# Fitting a Minibinder to a DUF3276 Protein

The surface we set out to cover was a stretch of β-sheet, where arginines and a lysine lay among aromatic side chains, together with a loop near the start of the chain. It belonged to a DUF3276 family protein from unclassified Flavobacteriaceae.

Here is the target: MDVNKIHRSPVMSHRFRSRHKTYFFDIYENKHGNHYLKLTQSIRDINSTAENPQYFRETLHIYEDSIYEFYQHFKEVIRLIEQKNKNNPSIKRKCG

And here is the starting minibinder, 94 residues long: GVEERMEALARELERNEKLQESAFVIIRQFTLEELRAFIEALEKSDDPDAKALARLARELLDVVEAGASEDEIDQILTNAEVRFLDILEARRNQ

Predicted complex (target, then binder):
């Protein structure tokens, strides 16, 4: 870690927002040169205001030796969700 | 120097809404000196988004200077980023 930096920097960071939720995909390098994903979900509380902002946060660490298997299972999760959405018109899904 | 670079960055953020959304991605890479200079540059601006960013960045600076742990700083960075993005979204949707 750089002694002068305010924070340990990820080597790559992506984020996306959907309504009151923000997802962070940060890739870090450990001291051995291996990489891991730090996945953070931030959810704005329904009671949050500009003067009293409130957020719930959860974080997962997915290490290099597990990331591929996580991806394979995540693809299956997507397939199952799409199958269930056939019984609930695609009002929530973007066409295209 | 640092001050000149941070003032240029603050002005570029005011001109570029997409880059402004990445402000905390950029701040995560800062040294303490860069963070201080950036806050000072933002505080000179009359732009309300720059002022909001300055307030959030100063909250971060305070906890860094108080010796907060890496985990505490990460939590504050994440919350500050989300809060800033909420502020931008609310202003731009009016």
């Amino acid at each position: 870690m750089d002694v002068n930096k305010i924070h340990r920097s990820p080597v790559m960071s992506h984020r996306f927002r959907s309504r009151h939720k923000t997802y962070f995909f940060d890739i870090y390098e450990n001291k051995h040169g291996n990489h891991y994903l730090k996945l953070t979900q931030s959810i704005r509380d329904i009671n949050s205001t500009a003067e009293n902002p409130q957020y719930f946060r959860e974080t997962l660490h997915i290490y290099e030796d597990s990331i591929y298997e996580f991806y394979q299972h995540f693809k299956e999760v997507i397939r199952l969700i799409e199958q269930k959405n056939k019984n609930n018109p695609s009002i929530k899904r973007k066409c295209g | 120097g640092v001050e000149e670079r941070m003032e240029a960055l603050a002005r570029e953020l005011e001109r570029n809404e997409k880059l402004q959304e990445s402000a905390f991605v950029i701040i995560r890479q800062f040294t303490l000196e860069e963070l201080r200079a950036f806050i000072e540059a933002l505080e000179k601006s009359d732009d309300p988004d720059a002022k909001a960013l300055a307030r959030l960045a100063r909250e971060l600076l305070d906890v860094v200077e108080a010796g907060a742990s890496e985990d505490e700083i990460d939590q504050i960075l994440t919350n500050a980023e989300v809060r800033f993005l909420d502020i931008l979204e609310a202003r731009r949707n009016q």

The binder laid its fifth helix across the sheet, while residues from its second, third and fourth helices met the loop. All the structures and binding effects you will meet came from computer prediction, and none was measured at the bench. Each trial mutated the best design so far, the incumbent, and was judged against it. Mutated residues always belong to the binder.

## The fifth helix and its neighbours

Trial 1 paired Glu70 to Leu with Asp86 to Arg, and was predicted to diminish binding sharply. In the incumbent, Glu70 hydrogen-bonded to the target's His7 and the backbone of Arg8. Asp86 formed salt bridges with the target's Arg17 and Arg44 and a hydrogen bond with Tyr55. The variant had no reliable docked position. A positive charge beside those arginines was a plausible culprit, but leucine also gave up hydrogen bonding, and the effects could not be separated.

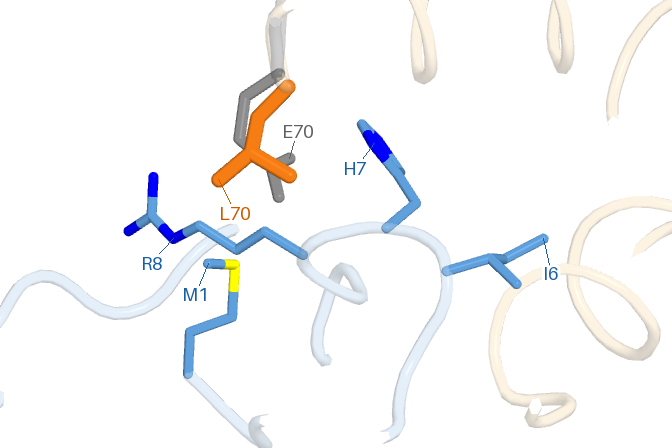
Glu70 to Leu, overlaid on the incumbent's pose near target Met1, Ile6, His7 and Arg8, with the old side chain gray, the new one orange and target residues blue. Only one of the repeated predictions is pictured each time, with dashes for its possible hydrogen bonds; the text follows the consensus of the predictions, so the two can differ.

In trial 2, Leu85 to Val was expected to leave affinity about the same. On the fifth helix, leucine had rested against the target's Arg15 and Arg17, whereas the shorter valine reached only Arg17. The contact with Arg15 was apparently dispensable here.

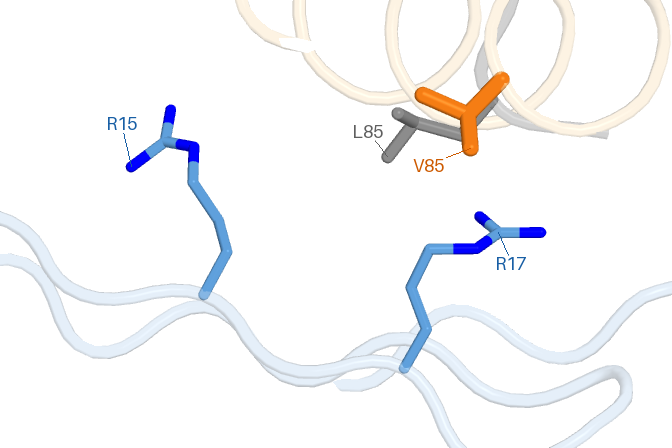
Leu85 to Val beside target Arg15 and Arg17.

Trial 3 combined Glu21 to Asp, Ile27 to Gln, Gln29 to Met and Leu85 to Phe, giving what was expected to be a much weaker binder. On the second helix, Glu21's backbone had bonded to the target's Arg15, Ile27 had grazed Ile6, and Gln29 had bonded to Lys5 and Ser9. Leu85 had leaned on Arg15 and Arg17. No convincing complex emerged, so neither the new contacts nor the responsible mutation could be identified.

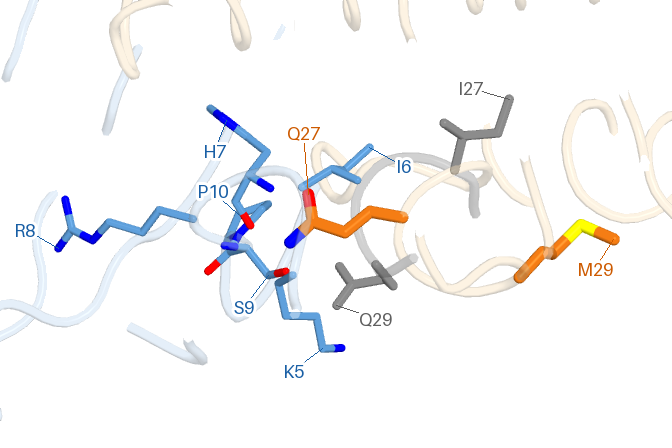
Ile27 to Gln and Gln29 to Met, overlaid on the incumbent's pose beside target residues Lys5 through Pro10.

Ala10 to Val, in trial 4, was predicted neither to boost nor to diminish binding. This position on the first helix had no lasting contact with the target in either form.

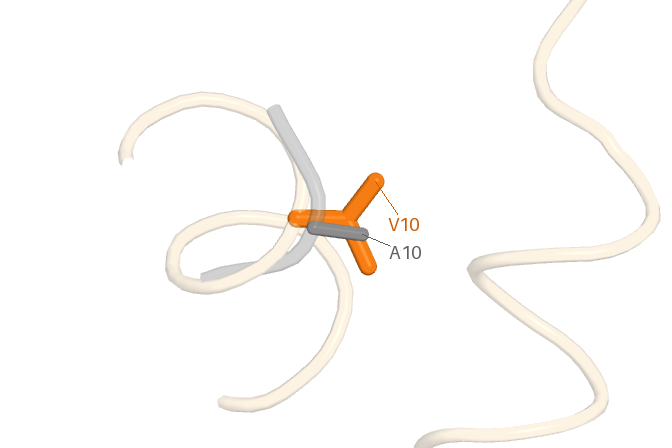
Ala10 to Val, with no target residue close enough to show.

## Around the target's loop

Trial 5 changed Glu70 to Asn, with little expected effect on affinity. At the start of the fifth helix, asparagine lost the hydrogen bond to the target's His7 but kept the one to Arg8's backbone and settled against that residue. Elsewhere, the binder's Val25 met the target's Arg15. A neutral polar side chain seemed sufficient here.

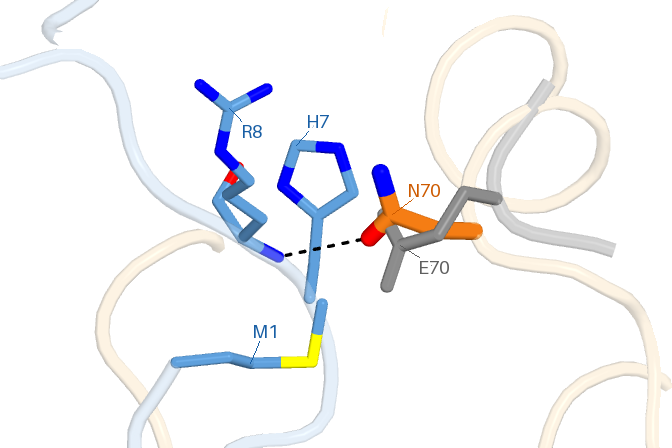
Glu70 to Asn near target Met1, His7 and Arg8.

With Leu32 to Glu, trial 6 was expected to be neither a stronger nor a weaker binder. Leucine, on the third helix, had shared a backbone hydrogen bond with the target's Asn4 and pressed against Ile6. Glutamate only brushed them, and the contacts did not explain why that loss was tolerated.

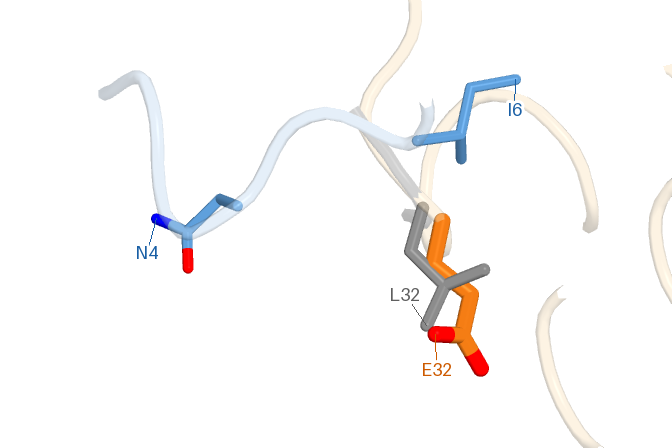
Leu32 to Glu beside target Asn4 and Ile6.

## The first helix and the sheet

For trial 7, Leu13 to Phe, predicted binding stayed essentially level. Neither side chain engaged the target steadily from this spot on the first helix.

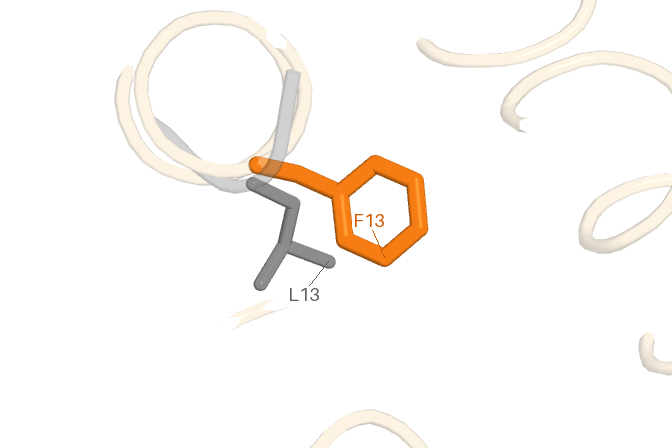
Leu13 to Phe, with no target residue in range.

Trial 8, Thr78 to Trp, was expected to make little difference to affinity. From the middle of the fifth helix, threonine had touched the target's Phe24 and Arg57. Tryptophan kept those and spread to Thr40, Ser42 and Tyr55, while the binder's Val25 again met Arg15. So there was room for a large ring, but covering more surface brought no clear predicted gain.

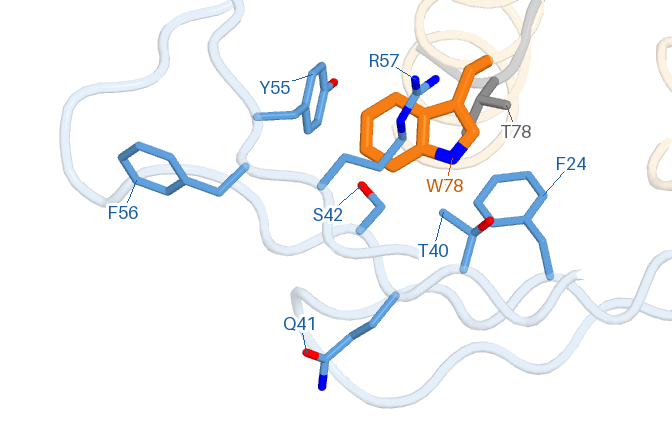
Thr78 to Trp among target Phe24, Thr40, Ser42, Tyr55 and Arg57.

Gly1 to Ser followed in trial 9 and left predicted binding much as it was. The tip of the binder's chain made no persistent target contact before or after.

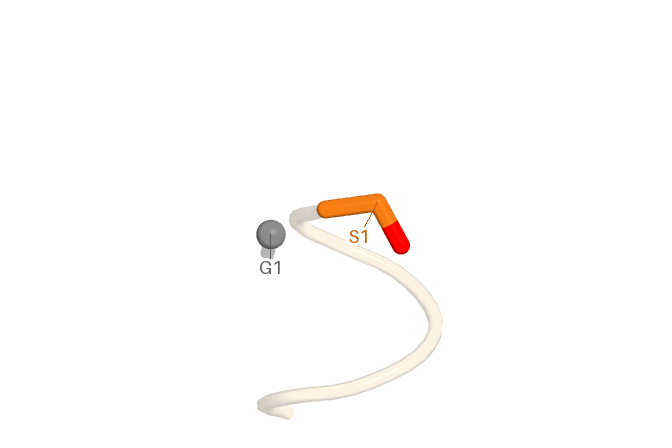
Gly1 to Ser, with no target residue nearby to draw.

## The far end of the fifth helix

In trial 10, Glu89 to Gln was expected to preserve affinity. The salt bridge with the target's Arg17 became a hydrogen bond, which suggested that a neutral amide could stand in for this charge. The starting design was still the incumbent.

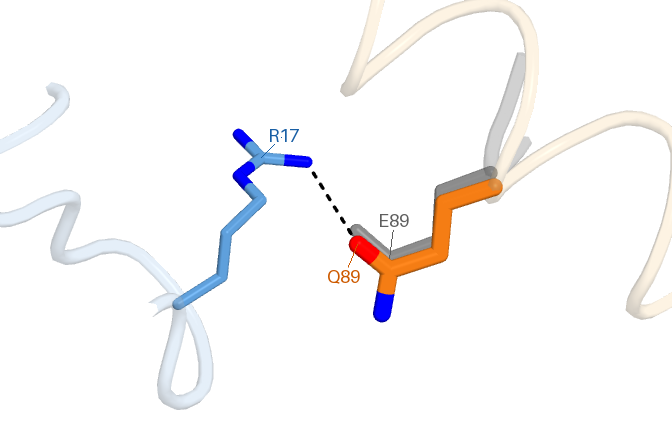
Glu89 to Gln facing target Arg17.

Trial 11 joined Gln29 to Ser with Arg83 to Glu, and was predicted to boost binding. Serine kept the backbone hydrogen bond to the target's Lys5 but lost the bond to Ser9. Glutamate gave up arginine's bond to the backbone of the target's Ala50, while staying against Pro53 and Tyr55. Added negative charge may have suited this basic surface, though the contacts showed no gain and neither mutation was tested alone. Both were carried into the new incumbent.

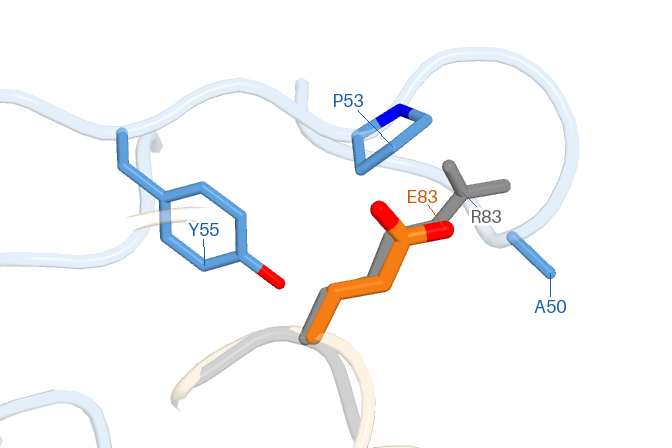
Arg83 to Glu near target Ala50, Pro53 and Tyr55.

Asp86 to Pro, in trial 12, was expected to reduce affinity severely. Aspartate had held the target's Arg17, Arg44 and Tyr55, and with proline the binder found no dependable placement. As in trial 1, a well-placed negative charge had gone, although proline may also have distorted the helix.

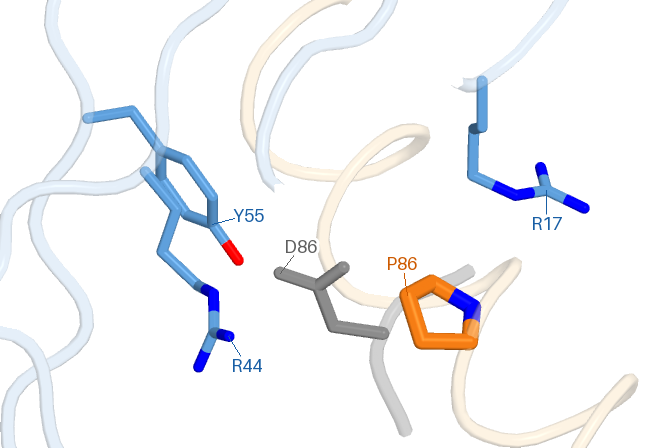
Asp86 to Pro beside target Arg17, Arg44 and Tyr55.

Trial 13 tried Glu89 to Asp, and predicted binding hardly moved. The shorter acid still formed the salt bridge with the target's Arg17, and the binder's Val25 picked up a contact with Ser13. Position 89 thus seemed flexible about length as well as charge.

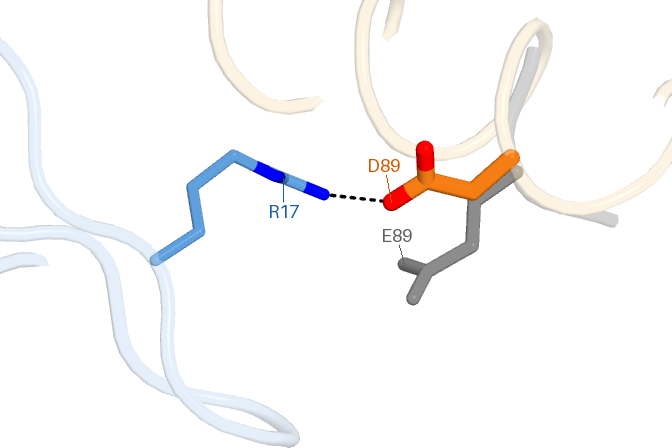
Glu89 to Asp facing target Arg17.

## Around the target's Asp26 and Lys38

With Arg28 to Gln in trial 14, the design was expected to be about as strong a binder as the incumbent. This second-helix arginine had bonded through its backbone to the target's Ser9, but its charge sat close to Arg15. Glutamine lay against Pro10 instead. The binder's Ser29 gained a bond to Ser9, and its Asp86 lost some close contact with Arg44. Relief from repulsion may have balanced the losses.

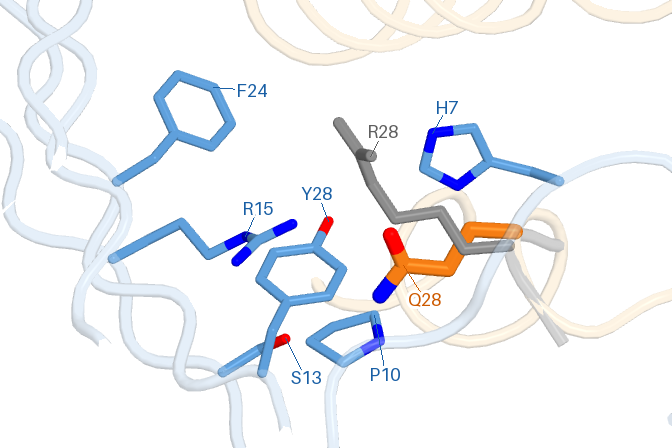
Arg28 to Gln near target Pro10, Ser13, Arg15 and Phe24.

Trial 15 changed Asp74 to Tyr and was expected to enhance affinity. On the fifth helix, aspartate had hydrogen-bonded to the target's His7 and formed salt bridges with Lys38 and Arg57. Tyrosine lay against His7 and Lys38 and hydrogen-bonded to Asp26 and Thr40, so its advantage probably came from combining a broad ring with a far-reaching hydroxyl.

The neighbours adjusted too. The binder's Asp71 took over the bridge to Lys38, its Arg28 paired with Asp26 and escaped Arg15, and its Glu21 backbone bonded to Arg15. Its Glu70 and Thr78 loosened against His7 and Arg57, respectively. The design with Tyr74 became the incumbent.

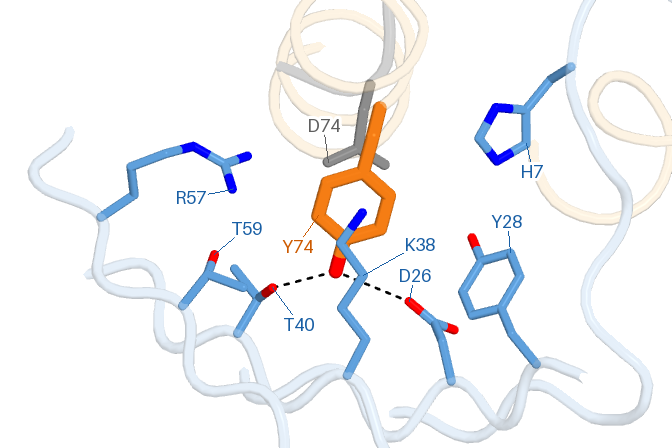
Asp74 to Tyr among target His7, Asp26, Tyr28, Lys38, Thr40 and Arg57.

Trial 16 brought together Ser29 to Gln, Asp71 to Glu, Asn79 to Ser and Glu83 to Arg, and the result was expected to be a stronger binder. Gln29 bonded to the target's Ser9 in place of Lys5, Glu71 kept the bridge to Lys38, and Arg83 touched Tyr55 but no longer Pro53. Ser79 gave up asparagine's hydrogen bond to Arg57, while the binder's Gln75 went from resting on Arg57 to bonding with it and Thr59. Tyr74 also nestled against the target's Asp26.

Perhaps the smaller serine freed Arg57 for a better partner, but no single mutation could be credited. All four were carried forward, undoing both changes from trial 11.

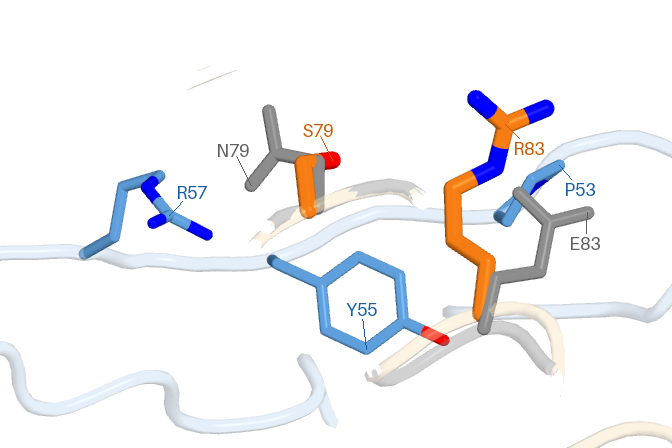
Glu83 to Arg and Asn79 to Ser near target Pro53, Tyr55 and Arg57.

Trial 17 combined Phe30 to Met, Glu71 to Arg, Tyr74 to His and Val82 to Tyr, and was predicted to diminish binding greatly. Phe30's backbone had bonded to the target's Ile6, Glu71 had paired with Lys38, Tyr74 had reached Asp26 and Thr40, and Val82 had fitted against Thr22, Phe24 and Tyr55. The variant could not be placed with any certainty. Repulsion at 71, shorter reach at 74 or crowding at 82 might each have contributed.

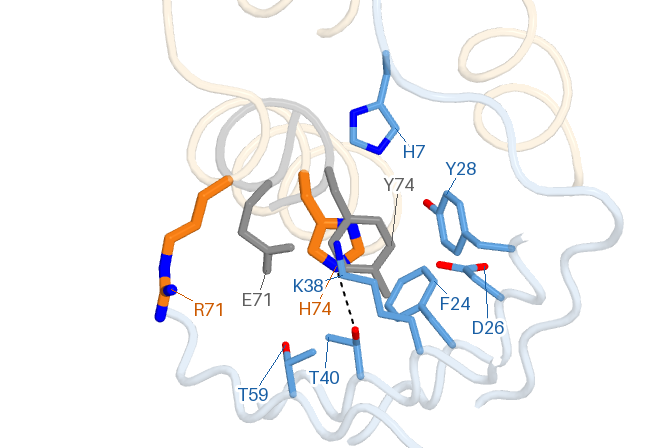
Tyr74 to His and Glu71 to Arg near target His7, Asp26, Tyr28, Lys38 and Thr40.

## What the target wants

The best design overall came from trial 16: GVEERMEALARELERNEKLQESAFVIIRQFTLEELRAFIEALEKSDDPDAKALARLARELLDVVEAGASEEEIYQILTSAEVRFLDILEARRNQ

It differed from the start by Asp71 to Glu, Asp74 to Tyr and Asn79 to Ser. It was expected to be a far stronger binder, and its interface was modelled with confidence.

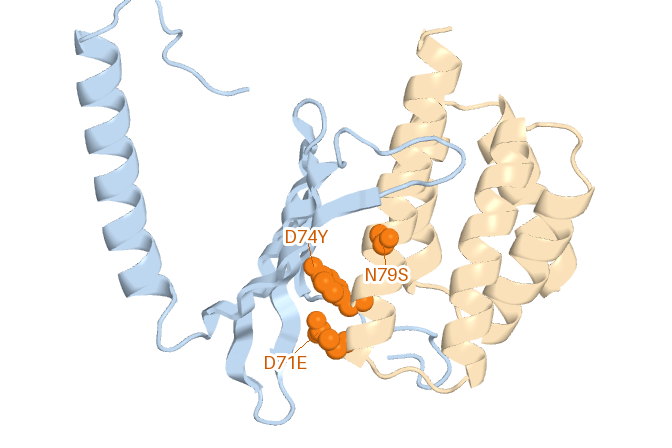
The final complex, with the target pale blue, the binder pale orange and side chains that differ from the start as orange spheres.

The predictions favored a fifth helix that matched the sheet's mixed chemistry. The clearest preference was for tyrosine at binder position 74, reaching the target's Asp26 and Thr40. The best design also placed acids at 71, 81 and 86 opposite Lys38, Arg15 and the Arg17–Arg44 pair, glutamine at 75 beside Arg57 and Thr59, and a compact valine at 82. At the loop, the backbones of binder residues 30 and 32 supplied hydrogen bonds, and hydrophobic side chains surrounded the target's Ile6. Many of these features were never tested singly.

Binder positions 70 and 89 accepted other polar residues, 78 accepted bulk and 85 a smaller hydrophobe, all without predicted gain. The predictions argued against proline at 86 and, less certainly because other mutations came along, against arginine at 71 or 86, where it would face the target's own positive charges.